# Fitting an antibody to amicyanin

The binding site on Rhodanobacter amicyanin poses a mixed chemical problem: a binder must cover aromatic and aliphatic side chains while accommodating the charges and backbone groups around them. Here the binder is an antibody Fv. All structures are computed rather than measured, and each outcome reflects how a predictive model rates the interface.

Target sequence: MKKTMTLPNIRRYGMSCMTACLWLLSATFSVQASTPTQGVDISKMAFRPGDMTVKPGTKVTWTNRDQIPHTVTSKDKGGVLTSQGLDTGDSYSYTFTQPGDYVYFCTVHPFMIGVVHVRK

Starting design: VH: EVQLVESGAEVKKPGASVKVSCKASGYTFTRGVIHWVRQAPGQRLEWMGWIVILLDIPKYSQKFQDRVTITRDTSASTAYMELSSLRSEDTAIYYCARTRSPLSREEDPDDYLAMDYWGQGTLVTVSS VL: QSALTQPASVSGSPGQSITISCTGTSSVFGFLDLLSWFQQHPGKAPKLMLYDVTKRFSGVSSRFSGSKSGNTASLTISGLQAEDEADYYCSSFASDNRWVFGGGTKLTVL

This is the structural model for those sequences.
Amino acid sequence: MKKTMTLPNIRRYGMSCMTACLWLLSATFSVQASTPTQGVDISKMAFRPGDMTVKPGTKVTWTNRDQIPHTVTSKDKGGVLTSQGLDTGDSYSYTFTQPGDYVYFCTVHPFMIGVVHVRK
Amino acid sequence: EVQLVESGAEVKKPGASVKVSCKASGYTFTRGVIHWVRQAPGQRLEWMGWIVILLDIPKYSQKFQDRVTITRDTSASTAYMELSSLRSEDTAIYYCARTRSPLSREEDPDDYLAMDYWGQGTLVTVSS
Amino acid sequence: QSALTQPASVSGSPGQSITISCTGTSSVFGFLDLLSWFQQHPGKAPKLMLYDVTKRFSGVSSRFSGSKSGNTASLTISGLQAEDEADYYCSSFASDNRWVFGGGTKLTVL
């Protein structure tokens, strides 16, 4: 014969605090929103596609599939596209936030031209 | 459609310069490359150079780089080739030819890099 | 010195097949998949026949076909006709950002 005594008030405050902390921790694991993405292959001495239209917020990734190096460089000085030399399999990415027309080229092969139209 | 129309025949003396024009129509001129190719009588085609129209960037054949200048006027849809210090061996037909810009729309499967349309040729005769 | 070498002449009889070769040197090796073929009749501008080695330009007869093996591209004309008598040039991009033409091949139809 053993009588169990329940200890009341201190345990209740402790559990309420631990429960509130668990709820706050659960709220911190928000799923990251997906970023719209588009790919451009650099192959056979061309950007493919060379003329594309995307919405603001789109991340564009250029991947070099050629056996020779290329760049992705804005036509306008001080423009936003400024890749380093891309060897075979290298990639360069940029997220377009401002509407406009973004003309670019390969500095090694200037006849290789592309444009990204950013439209709402 | 696509047309390249060159300026008329020219007769020049040794030491002079000649400037040949190539007026383009039927396509977006800034989306192209213009090549200059010459052919002396009975001889092979010789590539002289090109210009990337949108960028205003020329490239010259090593043979001609000291005497040739290639330019364009986008408002007139016209490319130009100027050859200086003319000699009798510069007597030839001078062609302009277009390469499409490698700019293709996502839905255009026929992206190619070739001299697909040619001017009619400009005869330049250099004689004393 | 040309980076693209062609035979000076070839000949064939009507109805036969003939092949014109175009052999590249090291300066064009990485670019031979972009090789073009041109036909030129006397007094006329060159006309694009094939591009990217095998692809026929618009309006070109299926009698014209192209191939490549190693460093040599080939233009084959089947069912040879009198109007095929012309000069034929190959052309390619080169590693120094220049374009090159082969020396040309005179095709005679006997």

Numbering runs sequentially along each chain, and binder residues are marked VH or VL. Target P110, F111 and I113 form a nonpolar patch with M45, bordered by K44, R48, D51 and K75. The starting design is the first running best.

## CDR-H3 and the charged rim

Q: What does VH L54->I / VH L103->F / VH D111->N / VL L34->I do?

A: Predicted binding is about the same, so the running best stands. VH I54 keeps the leucine's contacts with target K75 and I113 and adds V103, while VL I34 still meets target K44 and M45. VH L103 lies against target G50, I113 and G114, but the phenylalanine only grazes D51. VH N111 trades a salt bridge to target R48 for a backbone hydrogen bond. These changes may each be minor, or they may offset one another.

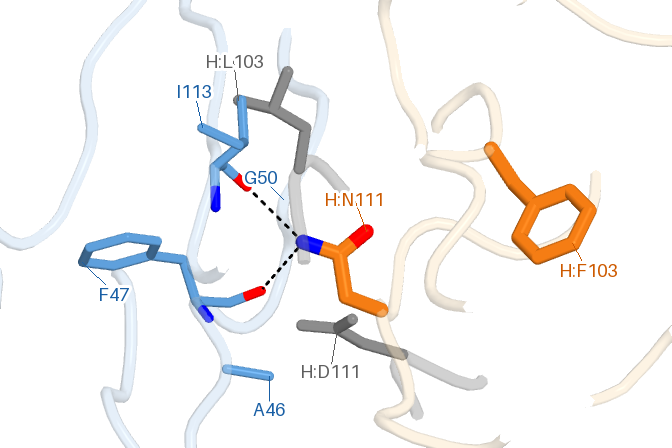
VH L103->F / D111->N near target A46, F47, G50 and I113, with the old binder laid onto the new pose, old side chains gray, new ones orange and target residues blue. The close-ups each come from a single predicted structure, whose polar contacts are dashed; a bond that most other predictions lack is treated as absent in the text.

Q: How does VH L103->Q / VH S104->K / VH R105->G / VL N97->Y fare?

A: It brings a predicted loss and is dropped. VH Q103 gives up the leucine's nonpolar contacts, and VH K104 loses the serine's backbone hydrogen bonds to target G50 and D51. CDR-H3 contacts shift: VH G105 gains a backbone hydrogen bond to target D51, and the salt bridge to R48 disappears. VL Y97 rests against target V108 and H109, where asparagine hydrogen-bonds to the V108 backbone. The new contacts apparently fail to repay the old.

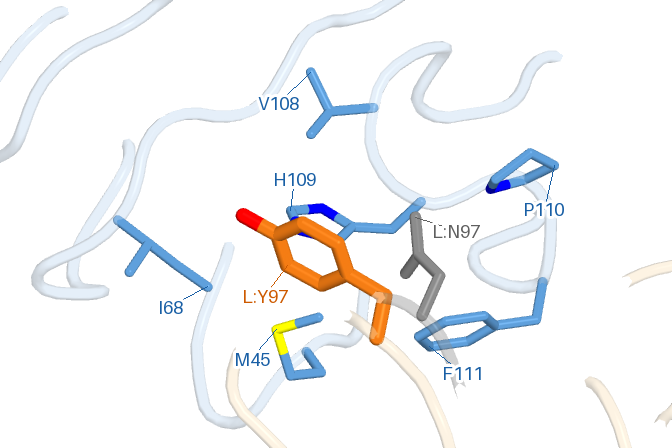
VL N97->Y beside target V108, H109, P110 and F111.

Q: What about VH D110->V alone?

A: The prediction hardly moves, and the mutation is not kept. Neither side chain has a lasting target contact, which may be why the charge matters little.

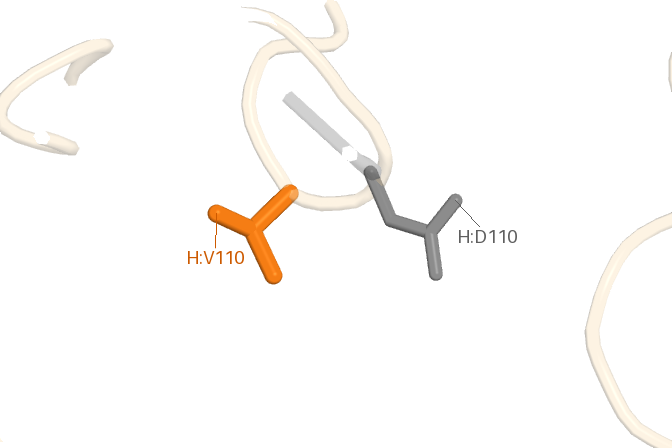
VH D110->V, with no target residue close enough to draw.

## CDR-H2 and neighbouring loops

Q: What follows from VH L55->E / VH I57->M / VL F31->L / VL N97->E?

A: Predicted binding is far weaker, and the mutant is discarded. It cannot be placed reliably, so its contacts are unknown. In the running best, VH L55 covers target K75, F105, P110 and I113, and VH I57 meets P110. VL F31 lies against target M45 and I68, and VL N97 bonds to the V108 backbone. Burying a carboxylate at VH 55 is one plausible cost among these mutations.

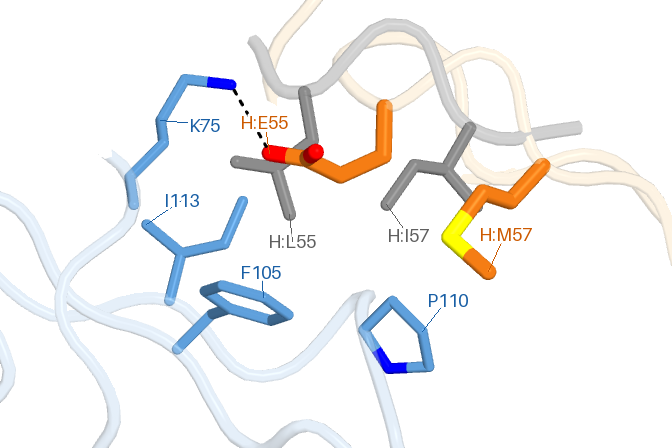
VH L55->E / I57->M with target K75, F105, P110 and I113.

Q: And VH L55->T / VH P102->W / VH E106->W / VL L34->V?

A: This combination is expected to hurt badly and is set aside. VH T55 retains only target K75, and VL V34 keeps target K44 but loses M45. VH W102 meets target I113 in place of the proline's A46, while VH W106 reaches target D41 and R48, where glutamate only brushes D51. The added rings do not appear to compensate for shortening two leucines, and may bring strain of their own.

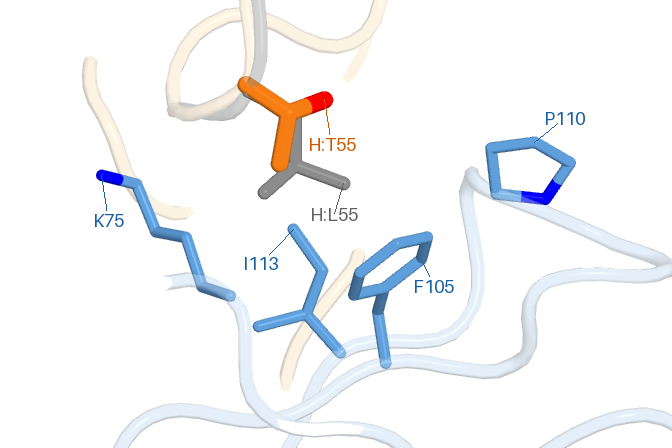
VH L55->T with target K75, F105, P110 and I113.

Q: What happens with VH S104->D?

A: Predicted binding is essentially unchanged, and serine stays. The backbone hydrogen bonds to target G50 and D51 vanish, as does the salt bridge from VH D111 to target R48, while VH L103 picks up target V115. Those polar links therefore seem dispensable or replaceable.

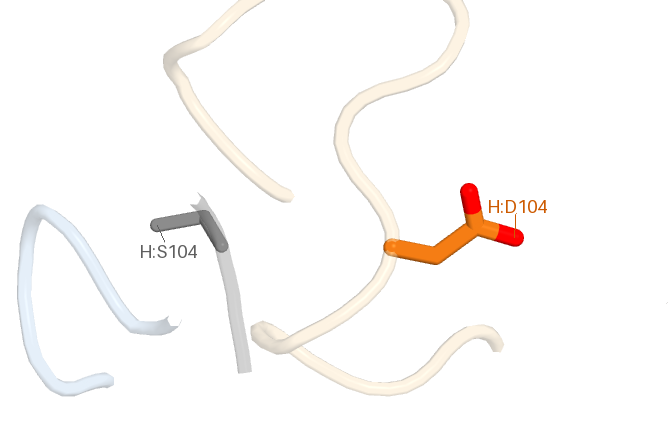
VH S104->D, with the old binder laid onto the new pose and no target residue near enough to draw.

Q: How does VH V33->W / VH V52->F / VH E106->Y / VL N97->Q compare?

A: A large predicted loss rules it out. No dependable bound arrangement emerges. Both original valines touch target F111, and VH V52 also meets P110 and I113, so large rings may crowd a snug fit. The mutations at peripheral VH E106 and hydrogen-bonding VL N97 could also contribute.

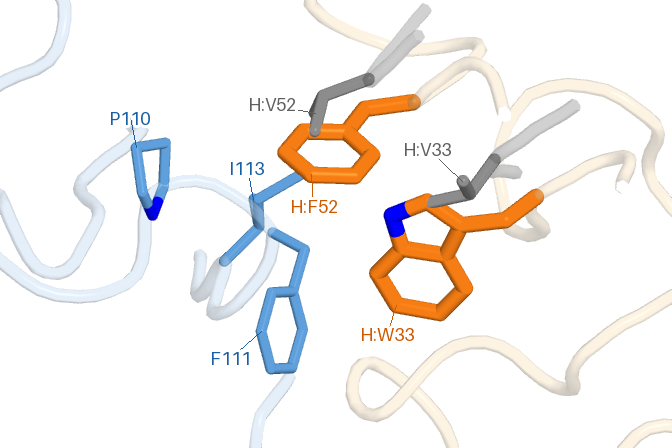
VH V52->F / V33->W around target P110, F111 and I113.

Q: What does VH E106->H do by itself?

A: It makes no clear predicted difference and is not adopted. Glutamate only skims target D51, histidine finds no stable partner, and VH L55 loses touch with target I113. This CDR-H3 position seems to contribute little directly.

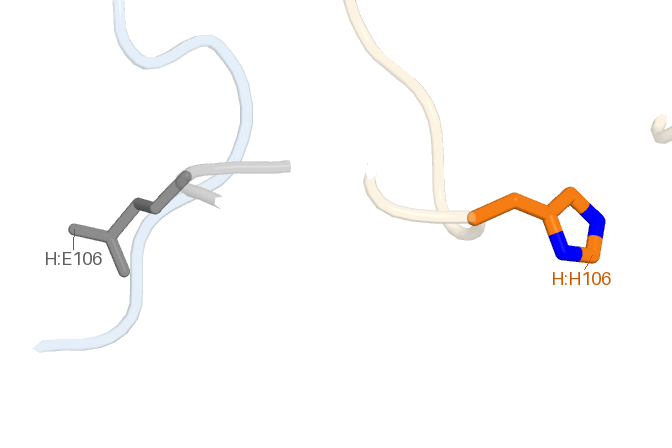
VH E106->H, with the old binder laid onto the new pose and no target residue within drawing range.

Q: What comes of VH R31->L / VH L54->K / VH L55->F / VL F93->D?

A: Predicted binding is much weaker, leaving the running best in place. The modelled complex is too uncertain to read. Originally VL F93 sits against target M45, H109 and F111, probably a poor setting for aspartate. Lysine at VH 54 could repel target K75, phenylalanine at VH 55 adds bulk, and leucine at VH 31 cannot keep arginine's salt bridge to target D51. Their effects cannot be separated.

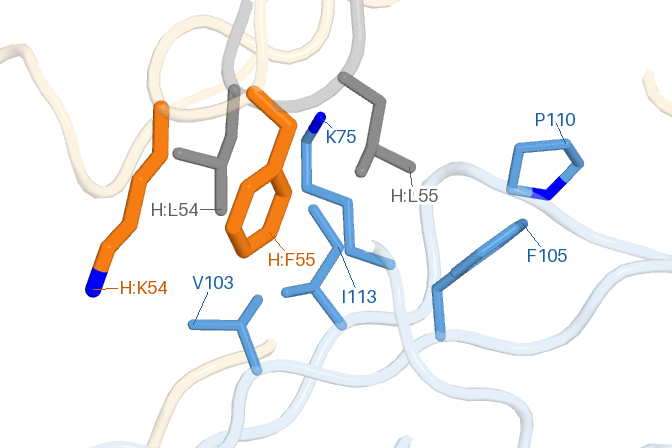
VH L55->F / L54->K with target K75, V103, F105, P110 and I113.

Q: Where does VH V52->T / L54->F / E106->M / L113->T lead?

A: To a large predicted loss, so none of it is kept. Without a trustworthy placement, only the old contacts offer clues. VH V52 and L113 both touch target F111, and threonines would make the ring's surroundings more polar. Extra bulk at VH 54, beside target K75 and I113, may add to the cost.

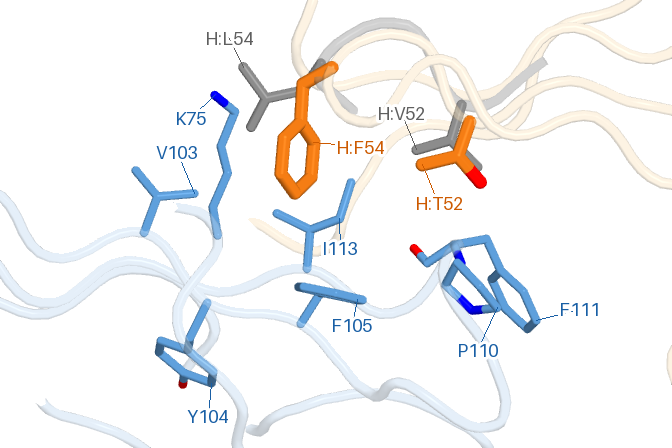
VH L54->F / V52->T near target K75, V103, P110, F111 and I113.

## Heavy-chain loops around the target's strands

Q: What is the effect of VH V33->T / VH D110->V / VH Y112->P / VL G30->I?

A: It gives a predicted gain, and all four mutations enter the running best. VH T33 touches target F111 more lightly than valine does, the other three positions have no persistent contact before or after, and the salt bridge to target R48 is lost. These contacts do not explain the gain. VH D110->V is about neutral alone, and no mutant isolates the others.

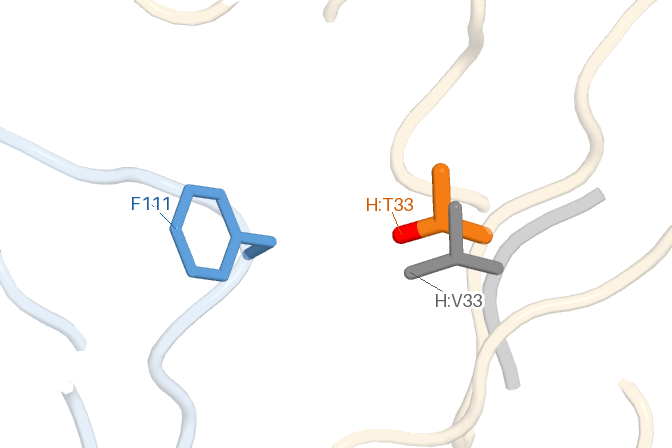
VH V33->T beside target F111.

Q: How does VH L54->F fare on this background?

A: It is expected to hurt, so leucine remains. Phenylalanine keeps target K75 and I113 and adds V103, just as isoleucine does in an earlier, neutral combination. The contacts alone thus cannot account for the loss; perhaps a rigid ring fits less comfortably than a branched aliphatic chain.

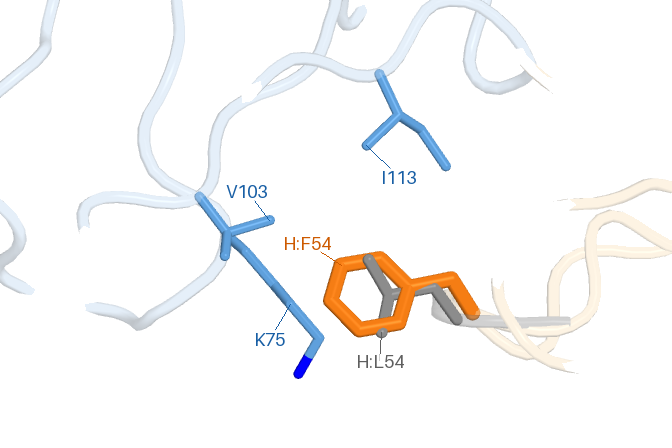
VH L54->F with target K75, V103 and I113.

Q: What about VH R31->H?

A: Predicted binding is stronger, and this mutant becomes the running best. Arginine's salt bridge to target D51 disappears, histidine makes no regular contact, and VH P102 leaves target A46. No new contact explains the result. Possibly the salt bridge does not repay the cost of desolvating and ordering a long, charged side chain.

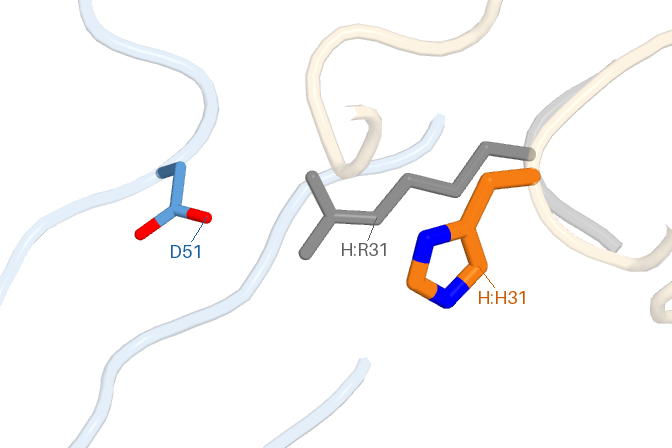
VH R31->H with target D51.

Q: What does VH P102->G do?

A: It is expected to help and is carried forward. Proline rests against target G50, whereas glycine forms a backbone-to-backbone hydrogen bond with the target strand residue I113. VH R105 also settles against target D51. Glycine supplies flexibility and an amide hydrogen that proline lacks, either of which could help the loop meet the strand.

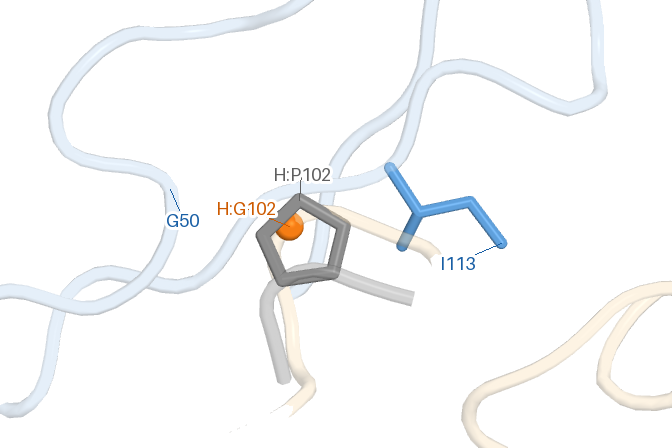
VH P102->G near target G50 and I113.

## The whole interface

The overall best carries VH R31->H / V33->T / P102->G / D110->V / Y112->P and VL G30->I. Its interface is confidently modelled, and its predicted binding is far stronger than the starting design's.

Final design: VH: EVQLVESGAEVKKPGASVKVSCKASGYTFTHGTIHWVRQAPGQRLEWMGWIVILLDIPKYSQKFQDRVTITRDTSASTAYMELSSLRSEDTAIYYCARTRSGLSREEDPVDPLAMDYWGQGTLVTVSS VL: QSALTQPASVSGSPGQSITISCTGTSSVFIFLDLLSWFQQHPGKAPKLMLYDVTKRFSGVSSRFSGSKSGNTASLTISGLQAEDEADYYCSSFASDNRWVFGGGTKLTVL

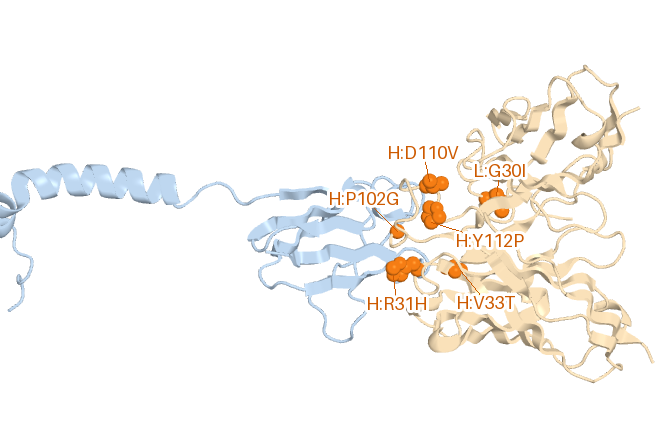
The final complex, with the target pale blue, the binder pale orange and side chains that differ from the start as orange spheres.

The predictions favor a close-fitting nonpolar core. VH W50, V52 and L113 and VL F93 and W99 surround target F111, while VH L54, L55 and I57 cover the surface from target K75 to P110. VH L103 lies along target I113 to V115. VL F31 and L34 extend the cover to target I68, K44 and M45, and VL N97 hydrogen-bonds to the V108 backbone. Support for most of these comes from modelled contacts and combined mutations.

Single mutations favor leucine over phenylalanine at VH 54, histidine over arginine at VH 31, and glycine over proline at VH 102. The starting salt bridges appear expendable, although target D51 ends up paired with VH R105. The predictions favor keeping medium aliphatic side chains at VH 52, 54, 55 and 113 and an aromatic one at VL 93, and avoiding combinations that bring charge, polarity or extra bulk into those positions.